# Side-chain replacements in a minibinder against a MalT-like TPR protein

The target was a MalT-like TPR region domain-containing protein from *Burkholderia ubonensis*: MRLCLQRGWLERAKETAAGLAALMPEQPPAPMGSFLETWASWCEVQARLDIATGRSDRAAERLDELKHTFARAGMKYLEARTSLLRALALEQANAHEAASAALEDALRYAQSNGMISSFVDEGEPSLRLLTRWTRDTPDRASIQRAFVDLTCSPRLVR

The starting design was an 86-residue minibinder: SEEEKELEKEIEERIKRLRKIIKFLKKLDDESADELEKQLEKIQKMFKKKFNLEDILEELRKLLIKILRAFARYLEERAEEEEEEN

Computed backbone of the complex, before any changes:
């Protein structure tokens, strides 16, 4: 990652996160009810900031905790979405086997429930991860491959 | 009561902090920040009109969630743009 004038957005993002941190409880709230939404949204912010600053291992750890919280709450869609973001963090950290495992967790839910928008919303990082995964696992994931092909082919032309 | 005065002080501090955060969000994502600012002004009016303090705290919590979600979207979009440069 290079330092340039565009790094100014990262400095402002860090200032915003510091201001938000002062509003968060020192301990995570119980993962139920209204406190879950606040805590989960904060965890996502922290994870995306960690990704942007090259601390992708830390991001993956936060997202693992968030994923388990959603799993305990029975929120399968959010669990799968979190697993996708965790896969992207692990891929950035060059932990490719772990990234593939996390991606496959998300794909298990997506193939049965139509989670296409989550992959589209993540943009180029998700397409690069899917492309590498497809190349590396041609025989193992035929059903997941069909879902990936349906999701990715029109968007890969761009 | 003493408890009520402490709660009012907490609400005032949260409003101050949220206003600063919304000002920073204007620098990052100007489209969402105007709506968030309007919502904060509504909450401040409720507070000055002596609305139930727990209702005000709930509205502040809802606004905080909206702020966090807007910020997460911004970070996602900036990460995508940064990759296009590389």
């Amino acid at each position: 990652m290079r330092l340039c004038l565009q790094r100014g957005w990262l400095e402002r993002a860090k200032e915003t996160a510091a201001g938000l941190a002062a509003l968060m409880p020192e301990q995570p709230p119980a993962p139920m009810g209204s406190f879950l939404e606040t805590w989960a949204s904060w965890c996502e912010v922290q994870a995306r900031l960690d990704i942007a600053t090259g601390r992708s291992d830390r991001a993956a750890e936060r997202l693992d905790e968030l994923k388990h919280t959603f799993a305990r709450a029975g929120m399968k869609y959010l669990e799968a979405r979190t697993s996708l973001l965790r896969a992207l963090a692990l891929e950035q950290a060059n932990a490719h086997e772990a990234a593939s495992a996390a991606l496959e967790d998300a794909l298990r839910y997506a193939q049965s429930n139509g989670m296409i928008s989550s992959f589209v919303d993540e943009g180029e990082p998700s397409l690069r991860l899917l492309t590498r995964w497809t190349r590396d696992t041609p025989d193992r994931a035929s059903i997941q491959r069909a879902f990936v092909d349906l999701t990715c082919s029109p968007r890969l032309v761009r | 009561s003493e408890e009520e005065k402490e709660l009012e002080k907490e609400i005032e501090e949260r409003i101050k902090r949220l206003r600063k955060i919304i000002k920073f969000l204007k620098k990052l994502d100007d489209e969402s920040a105007d709506e968030l600012e309007k919502q904060l002004e509504k909450i401040q009016k409720m507070f000055k009109k002596k609305f139930n303090l727990e209702d005000i705290l709930e509205e502040l919590r809802k606004l905080l969630i909206k702020i966090l979600r807007a910020f997460a979207r911004y970070l996602e979009e900036r990460a995508e743009e940064e990759e296009e440069e590389n």

The site was mostly helical. Target Leu20, Leu23, Met24, Trp42 and Val45 formed a hydrophobic patch, with Trp9 and the charged Glu37, Arg48, Glu122 and Arg128 offering further contacts. The binder met this surface with helices 1 and 3.

All structures and effects on binding described here came from computation rather than experiment. Each step altered the template, meaning the best design so far, and was compared with it.

## Step 1: Arginine in place of Glu83

Binder Glu83 lay against target Pro125 and formed a salt bridge with Arg128. Arginine in its place left predicted binding about the same. The new residue lost both contacts and brought a positive charge near target Arg128, which suggested that the bridge contributed little.

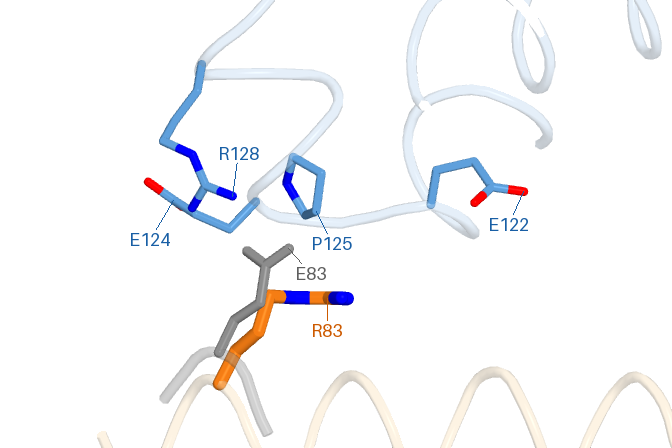
Arginine in place of binder Glu83, with the old side chain gray, the new one orange and target residues, including Pro125 and Arg128, blue. Only one of the repeated predictions is pictured each time, with dashes for its possible hydrogen bonds; the text follows the consensus of the predictions, so the two can differ.

## Step 2: Methionine in place of Leu64

Methionine replaced binder Leu64, which rested on target Leu23 and Met24. The modelled interaction got weaker. Methionine kept both partners and reached target Leu20, while binder Glu82 gained contact with target Gln6. The contacts did not explain the loss, though ordering a more flexible side chain may have carried a cost.

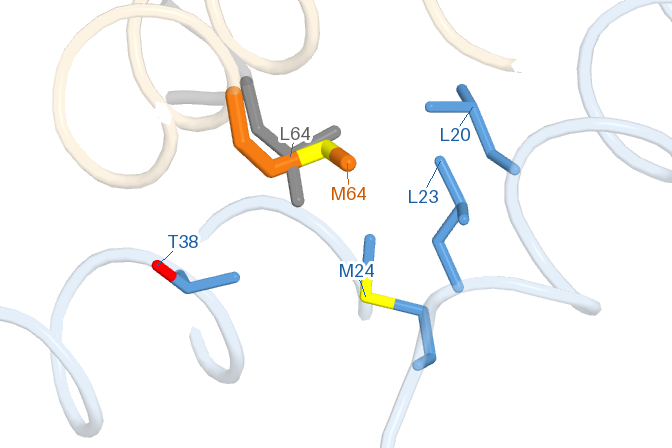
Methionine in place of binder Leu64, beside target Leu20, Leu23 and Met24.

## Step 3: Asparagine in place of Glu85

Binder Glu85, near the end of helix 3, had no lasting contact with the target. Exchanging it for asparagine made no appreciable difference to the prediction. Asparagine found no partner either, as might be expected outside the interface.

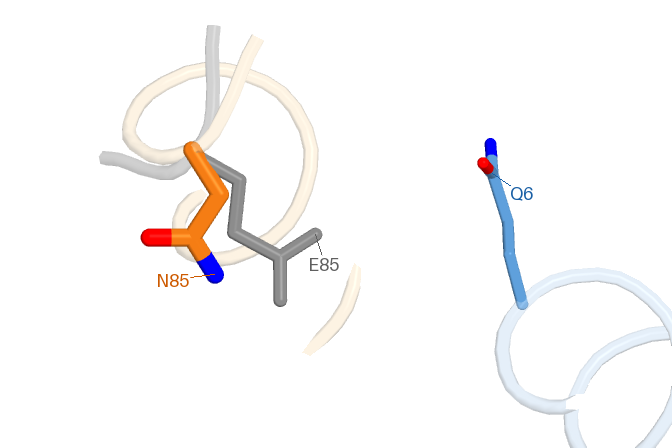
Asparagine in place of binder Glu85, shown with target Gln6.

## Step 4: Tyrosine in place of Leu64, serine in place of Arg78

Binder Leu64 touched target Leu23 and Met24, and binder Arg78 lay against target Trp9. Tyrosine and serine in their respective places were predicted to weaken binding greatly.

Tyrosine added target Leu20 and Thr38 as partners and hydrogen-bonded to the backbone of Leu20 and Met24, but binder Leu68 lost target Met24. Neither Ser78 nor Tyr74 of the binder held target Trp9. Crowding by the new ring, the uncovering of Trp9, or both may have been responsible.

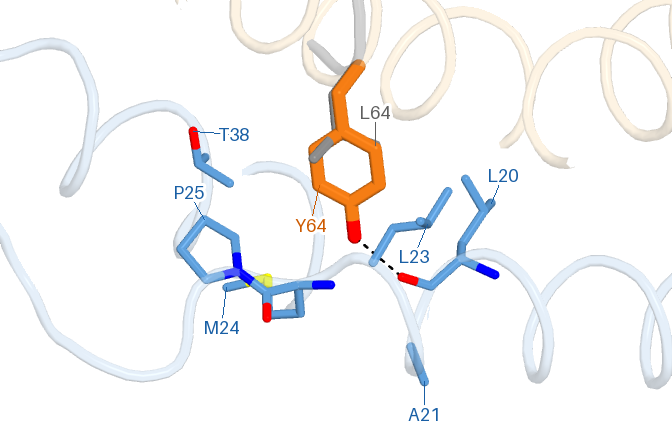
Tyrosine in place of binder Leu64, among target Leu20, Leu23, Met24 and Thr38.

## Step 5: Glutamine in place of Glu83

Glutamine removed the charge from binder Glu83, the partner of target Pro125 and Arg128. The design came out level in the prediction. A hydrogen bond to Arg128 replaced the earlier contacts, again implying that charge mattered little here.

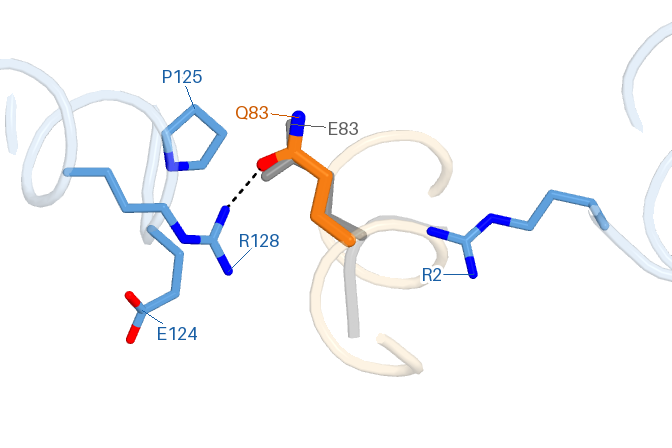
Glutamine in place of binder Glu83, near target Pro125 and Arg128.

## Step 6: Tyrosines in place of Arg14 and Glu80

Binder Arg14, on helix 1, only grazed target Leu23, and Glu80, on helix 3, brushed target Gly123 and Glu124. With tyrosine at both positions, the design came out far behind in the prediction. Binder Tyr14 remained marginal, while Tyr80 settled on target Pro125. These contacts offered no clear reason for so large a drop.

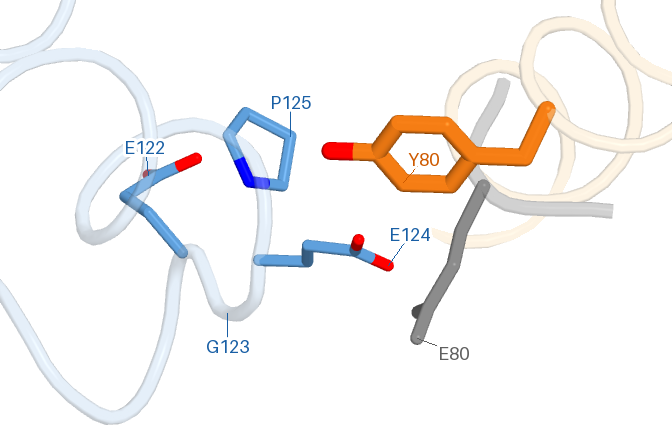
Tyrosine in place of binder Glu80, beside target Gly123, Glu124 and Pro125.

## Step 7: Phenylalanine in place of Leu68, aspartate in place of Glu76

Binder Leu68 sat among target Leu20, Met24, Ser41, Trp42 and Val45. Binder Glu76 touched target Arg48 and hydrogen-bonded to the backbone of Glu122, close to its negative charge. With phenylalanine and aspartate, the modelled interaction got much weaker.

Phenylalanine kept the same neighbors, and aspartate formed a salt bridge with Arg48 while staying near Glu122. However, binder Arg61, Leu64 and Ala72 all lost packing. The larger ring may have propped helix 3 away from the surface, although its effect was not isolated.

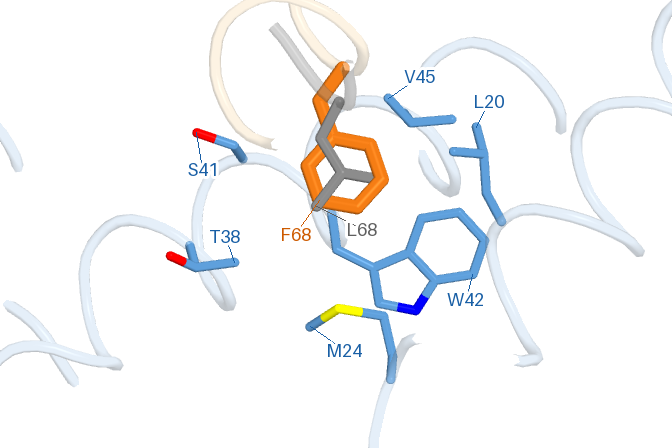
Phenylalanine in place of binder Leu68, among target Leu20, Met24, Ser41, Trp42 and Val45.

## Step 8: Valine in place of Ile65

Binder Ile65 leaned on target Glu37 and Thr38. Valine in its place was predicted to strengthen binding and entered the template. The partners were unchanged, leaving the reason uncertain; a side chain shorter by one carbon may have fitted this polar edge more easily.

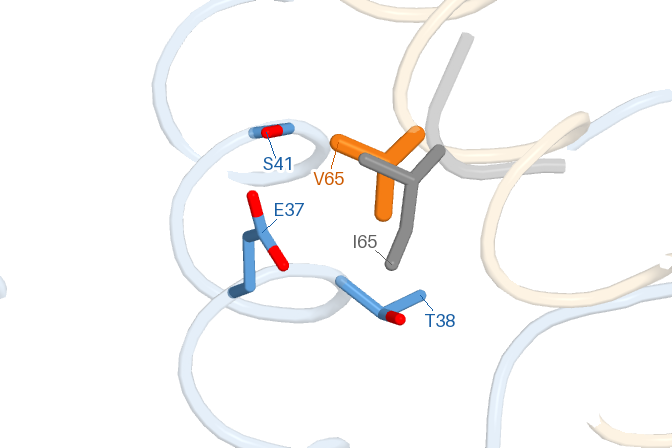
Valine in place of binder Ile65, beside target Glu37, Thr38 and Ser41.

## Step 9: Alanine in place of Leu18, histidine in place of Arg61

Binder Leu18 covered target Leu23. In this template, binder Arg61 engaged target Ser34 and Thr38 and formed a salt bridge with Glu37. The variant with alanine and histidine was expected to be a much weaker binder.

Alanine scarcely reached Leu23. Histidine kept hydrogen bonds to the Ser34 backbone and Thr38 but lost the bridge. Either loss could have outweighed the new packing by binder Arg14, Arg17 and Phe24.

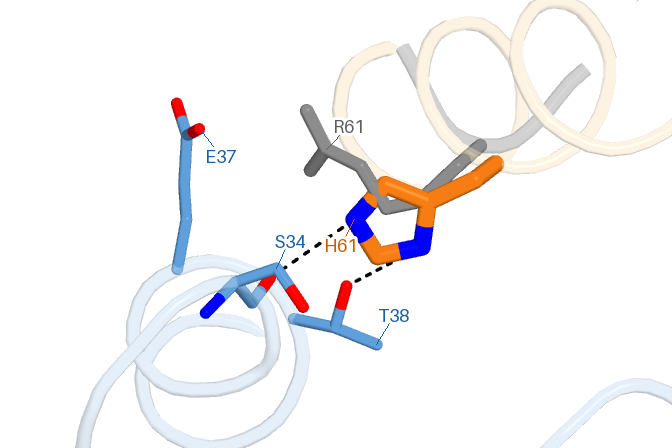
Histidine in place of binder Arg61, near target Ser34, Glu37 and Thr38.

## Step 10: Leucine in place of Phe24

By now, binder Phe24 on helix 1 made only glancing contact with target Thr16. Leucine in its place came out ahead in the prediction and was carried forward. It nestled against target Glu15 and Thr16, although binder Leu75 lost target Val45. The smaller side chain probably suited this helix surface better than a rigid ring.

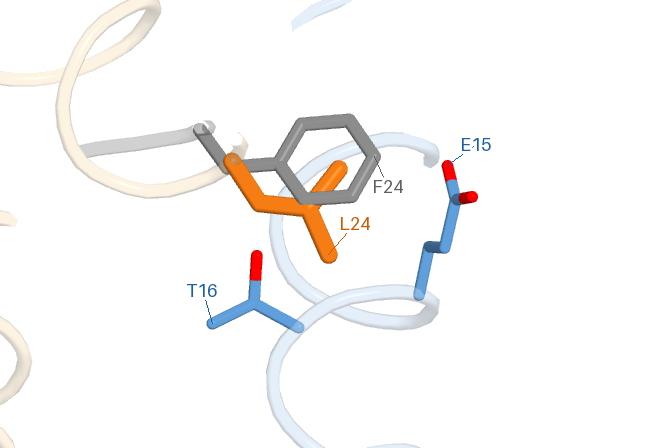
Leucine in place of binder Phe24, beside target Glu15 and Thr16.

## Step 11: Phenylalanine in place of Leu75, isoleucine in place of Arg78

Binder Leu75 rested on target Arg48 and Leu49, and binder Arg78 on target Trp9. Phenylalanine and isoleucine together were predicted to weaken binding.

The ring added target Ala13 and Val45, isoleucine retained Trp9, and binder Ala79 reached target Ala52. Yet binder Leu24, Leu64 and Phe71 all lost contacts, so extra bulk may have improved local packing at the expense of the wider fit.

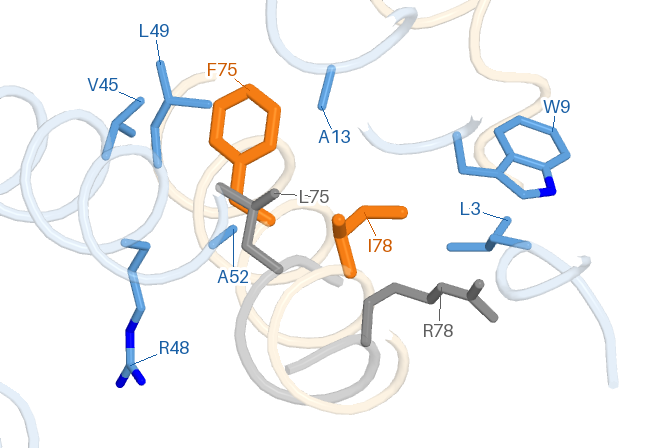
Phenylalanine and isoleucine in place of binder Leu75 and Arg78, with target Trp9, Ala13, Val45, Arg48 and Leu49.

## Step 12: Glutamine in place of Leu24, valine in place of Ile67

Binder Leu24 touched target Glu15 and Thr16, while binder Ile67 skimmed target Leu20. Glutamine and valine left the modelled interaction essentially unchanged. Glutamine hydrogen-bonded to Thr16, perhaps compensating for the lost packing, and valine stayed at the fringe of Leu20.

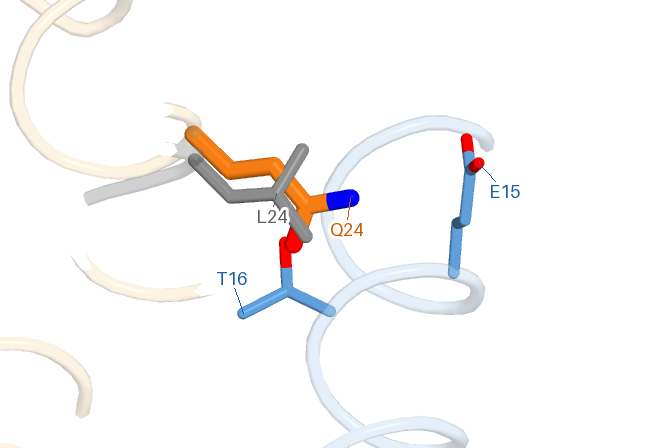
Glutamine in place of binder Leu24, beside target Glu15 and Thr16.

## Step 13: Phenylalanine in place of Arg14, serine in place of Ala72

In this template, binder Arg14 lay on target Leu23, and binder Ala72 on target Glu44. The design with phenylalanine and serine came out behind in the prediction.

Phenylalanine kept Leu23, and serine hydrogen-bonded to target Glu44 and Arg48, but the bridge from binder Arg61 to target Glu37 disappeared. The new bonds may not have repaid that loss or the cost of stripping water from a hydroxyl.

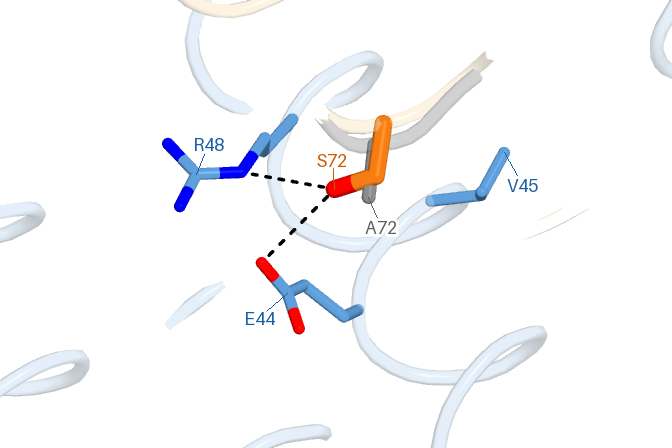
Serine in place of binder Ala72, near target Glu44, Val45 and Arg48.

## Step 14: Serine in place of Leu68, tyrosine in place of Phe71

Binder Leu68 occupied the hydrophobic patch, and Phe71 spread over target Ala13, Thr16, Ala17, Leu20 and Val45. Serine and tyrosine in their places were predicted to weaken binding severely.

No reliable bound arrangement emerged, so new contacts could not be assigned. Both replacements put hydroxyls on a largely nonpolar face, and serine also removed bulk, which plausibly undermined the center of the interface.

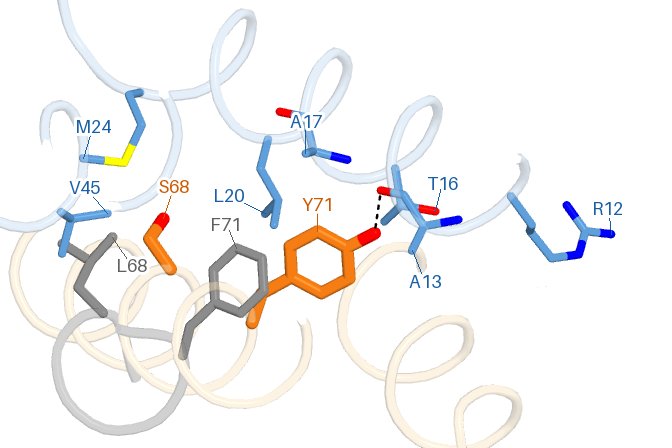
Serine and tyrosine in place of binder Leu68 and Phe71, shown with target Ala13, Thr16, Leu20, Met24 and Val45.

## Step 15: Isoleucine in place of Leu64, leucine in place of Glu85

Binder Leu64 now touched target Leu23, Met24 and Thr38, while binder Glu85 remained free. With isoleucine and leucine, predicted binding held about steady.

Isoleucine kept only Leu23, and leucine found no partner. Binder Glu83 lost its salt bridge, but Ile67 reached target Leu20, and binder Lys27 met target Arg12 despite their like charges. Gains and losses may have balanced.

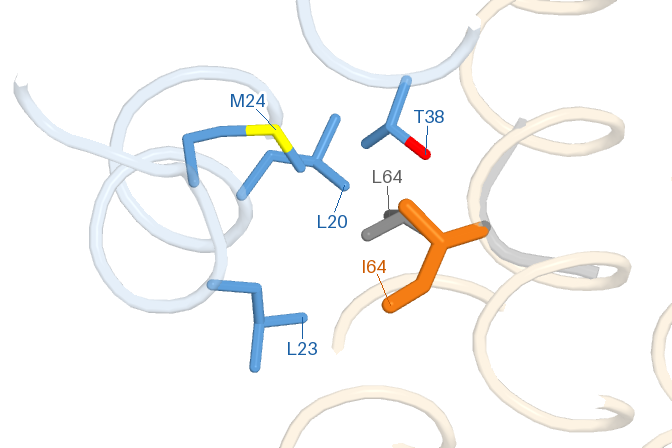
Isoleucine in place of binder Leu64, with target Leu20, Leu23, Met24 and Thr38.

## Step 16: Glutamines in place of Glu76 and Glu80

Binder Glu76 lay against target Arg48, near the like charge of target Glu122, and binder Glu80 touched target Pro125. With glutamine at both positions, the modelled interaction got stronger, and the pair joined the template.

Gln76 kept Arg48, contacted target Asp121 and Glu122, and hydrogen-bonded to the latter. Gln80 bonded to the Asp121 backbone and rested on target Glu122 and Gly123. Removing negative charge probably eased the approach to this acidic stretch, though neither replacement was tested alone.

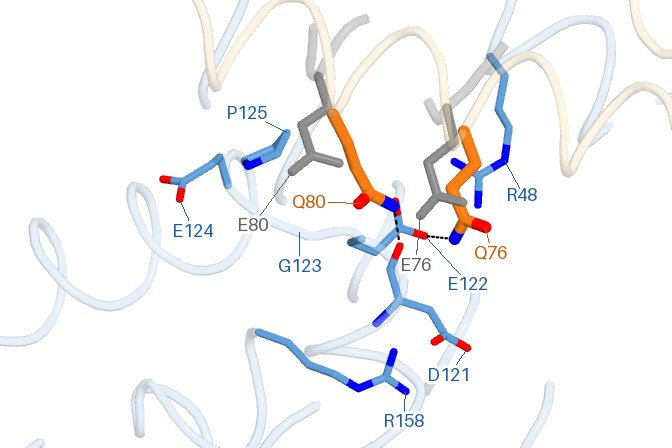
Glutamines in place of binder Glu76 and Glu80, beside target Arg48, Asp121, Glu122 and Gly123.

## Step 17: Lysine in place of Arg17, valine in place of Ile21

On helix 1, binder Arg17 hydrogen-bonded to the backbone of target Ala22 and touched Leu23, while binder Ile21 covered target Gly19 and Leu20. The variant with lysine and valine was expected to be a stronger binder and became the template.

Those contacts survived, lysine added packing against Ala22, and binder Arg14 bonded to the Leu23 backbone. Binder Arg61, Leu64 and Arg69 gave up some contact. Together, the smaller side chains may have let helix 1 sit more snugly.

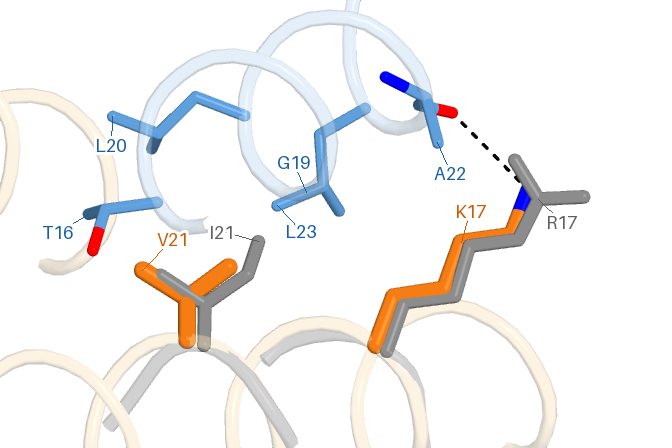
Lysine and valine in place of binder Arg17 and Ile21, along target Gly19, Leu20, Ala22 and Leu23.

## Step 18: Threonine in place of Val65, tryptophan in place of Leu75

Binder Val65 touched target Glu37 and Thr38, and binder Leu75 touched target Arg48 and Leu49. With threonine and tryptophan, the design came out far behind in the prediction.

Threonine kept Glu37 and hydrogen-bonded to Thr38, whereas tryptophan lay against different partners, target Trp9, Ala13 and Thr16. Binder Val21 and Arg61 gained contacts while Arg14, Leu24 and Leu64 lost some. The indole may have been too large for leucine's space, though threonine could also have contributed.

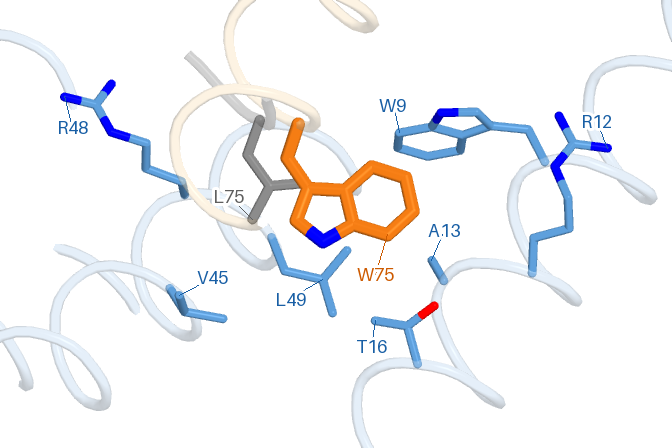
Tryptophan in place of binder Leu75, with target Trp9, Ala13, Thr16, Arg48 and Leu49.

## The final design

The best design overall was the template from step 17: SEEEKELEKEIEERIKKLRKVIKLLKKLDDESADELEKQLEKIQKMFKKKFNLEDILEELRKLLVKILRAFARYLQERAQEEEEEN

It carried Lys17, Val21, Leu24, Val65, Gln76 and Gln80. It was expected to be a much stronger binder than the starting design, and its interface was modelled with confidence.

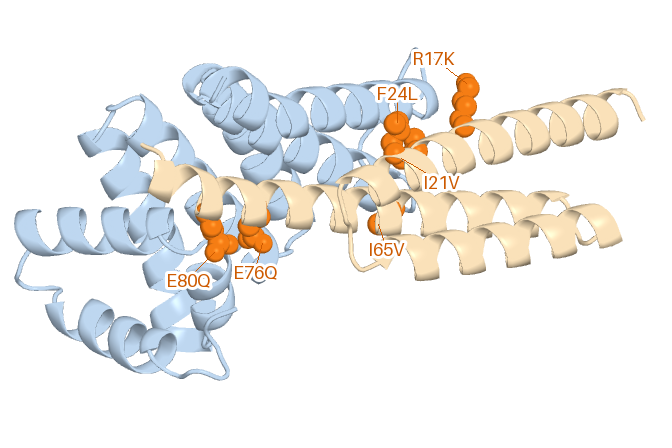
The final complex, with the target pale blue, the binder pale orange and side chains that differ from the start as orange spheres.

## What this target wants from a binder

The predictions favored a hydrophobic face on helix 3, with binder Leu64, Leu68 and Phe71 over the patch around target Leu20, and Leu75 against target Arg48 and Leu49. Position 64 tolerated isoleucine, while methionine fell behind. On helix 1, they favored compact side chains: Leu24 over phenylalanine, with glutamine also tolerated, and Val21 together with Lys17. Binder Leu18 stayed on target Leu23.

At the polar edges, they favored valine at binder position 65 and neutral amides at 76 and 80, facing target Asp121 and Glu122. The best design also kept a small Ala72, Arg61 and Arg69 by target Ser34 and Glu37, and binder Tyr74 and Arg78 on target Trp9. Binder positions 83 and 85 appeared permissive.

The predictions argued against added bulk and against hydroxyls on the central face. Every design with a new aromatic residue at binder position 14, 64, 68, 75 or 80 fell behind, as did those with hydroxyls at 65, 68, 71 or 72. All came from paired replacements, so the individual effects remained uncertain. Extra contacts often accompanied weaker predicted binding, which suggested that the fit of both helices together mattered more than any local gain.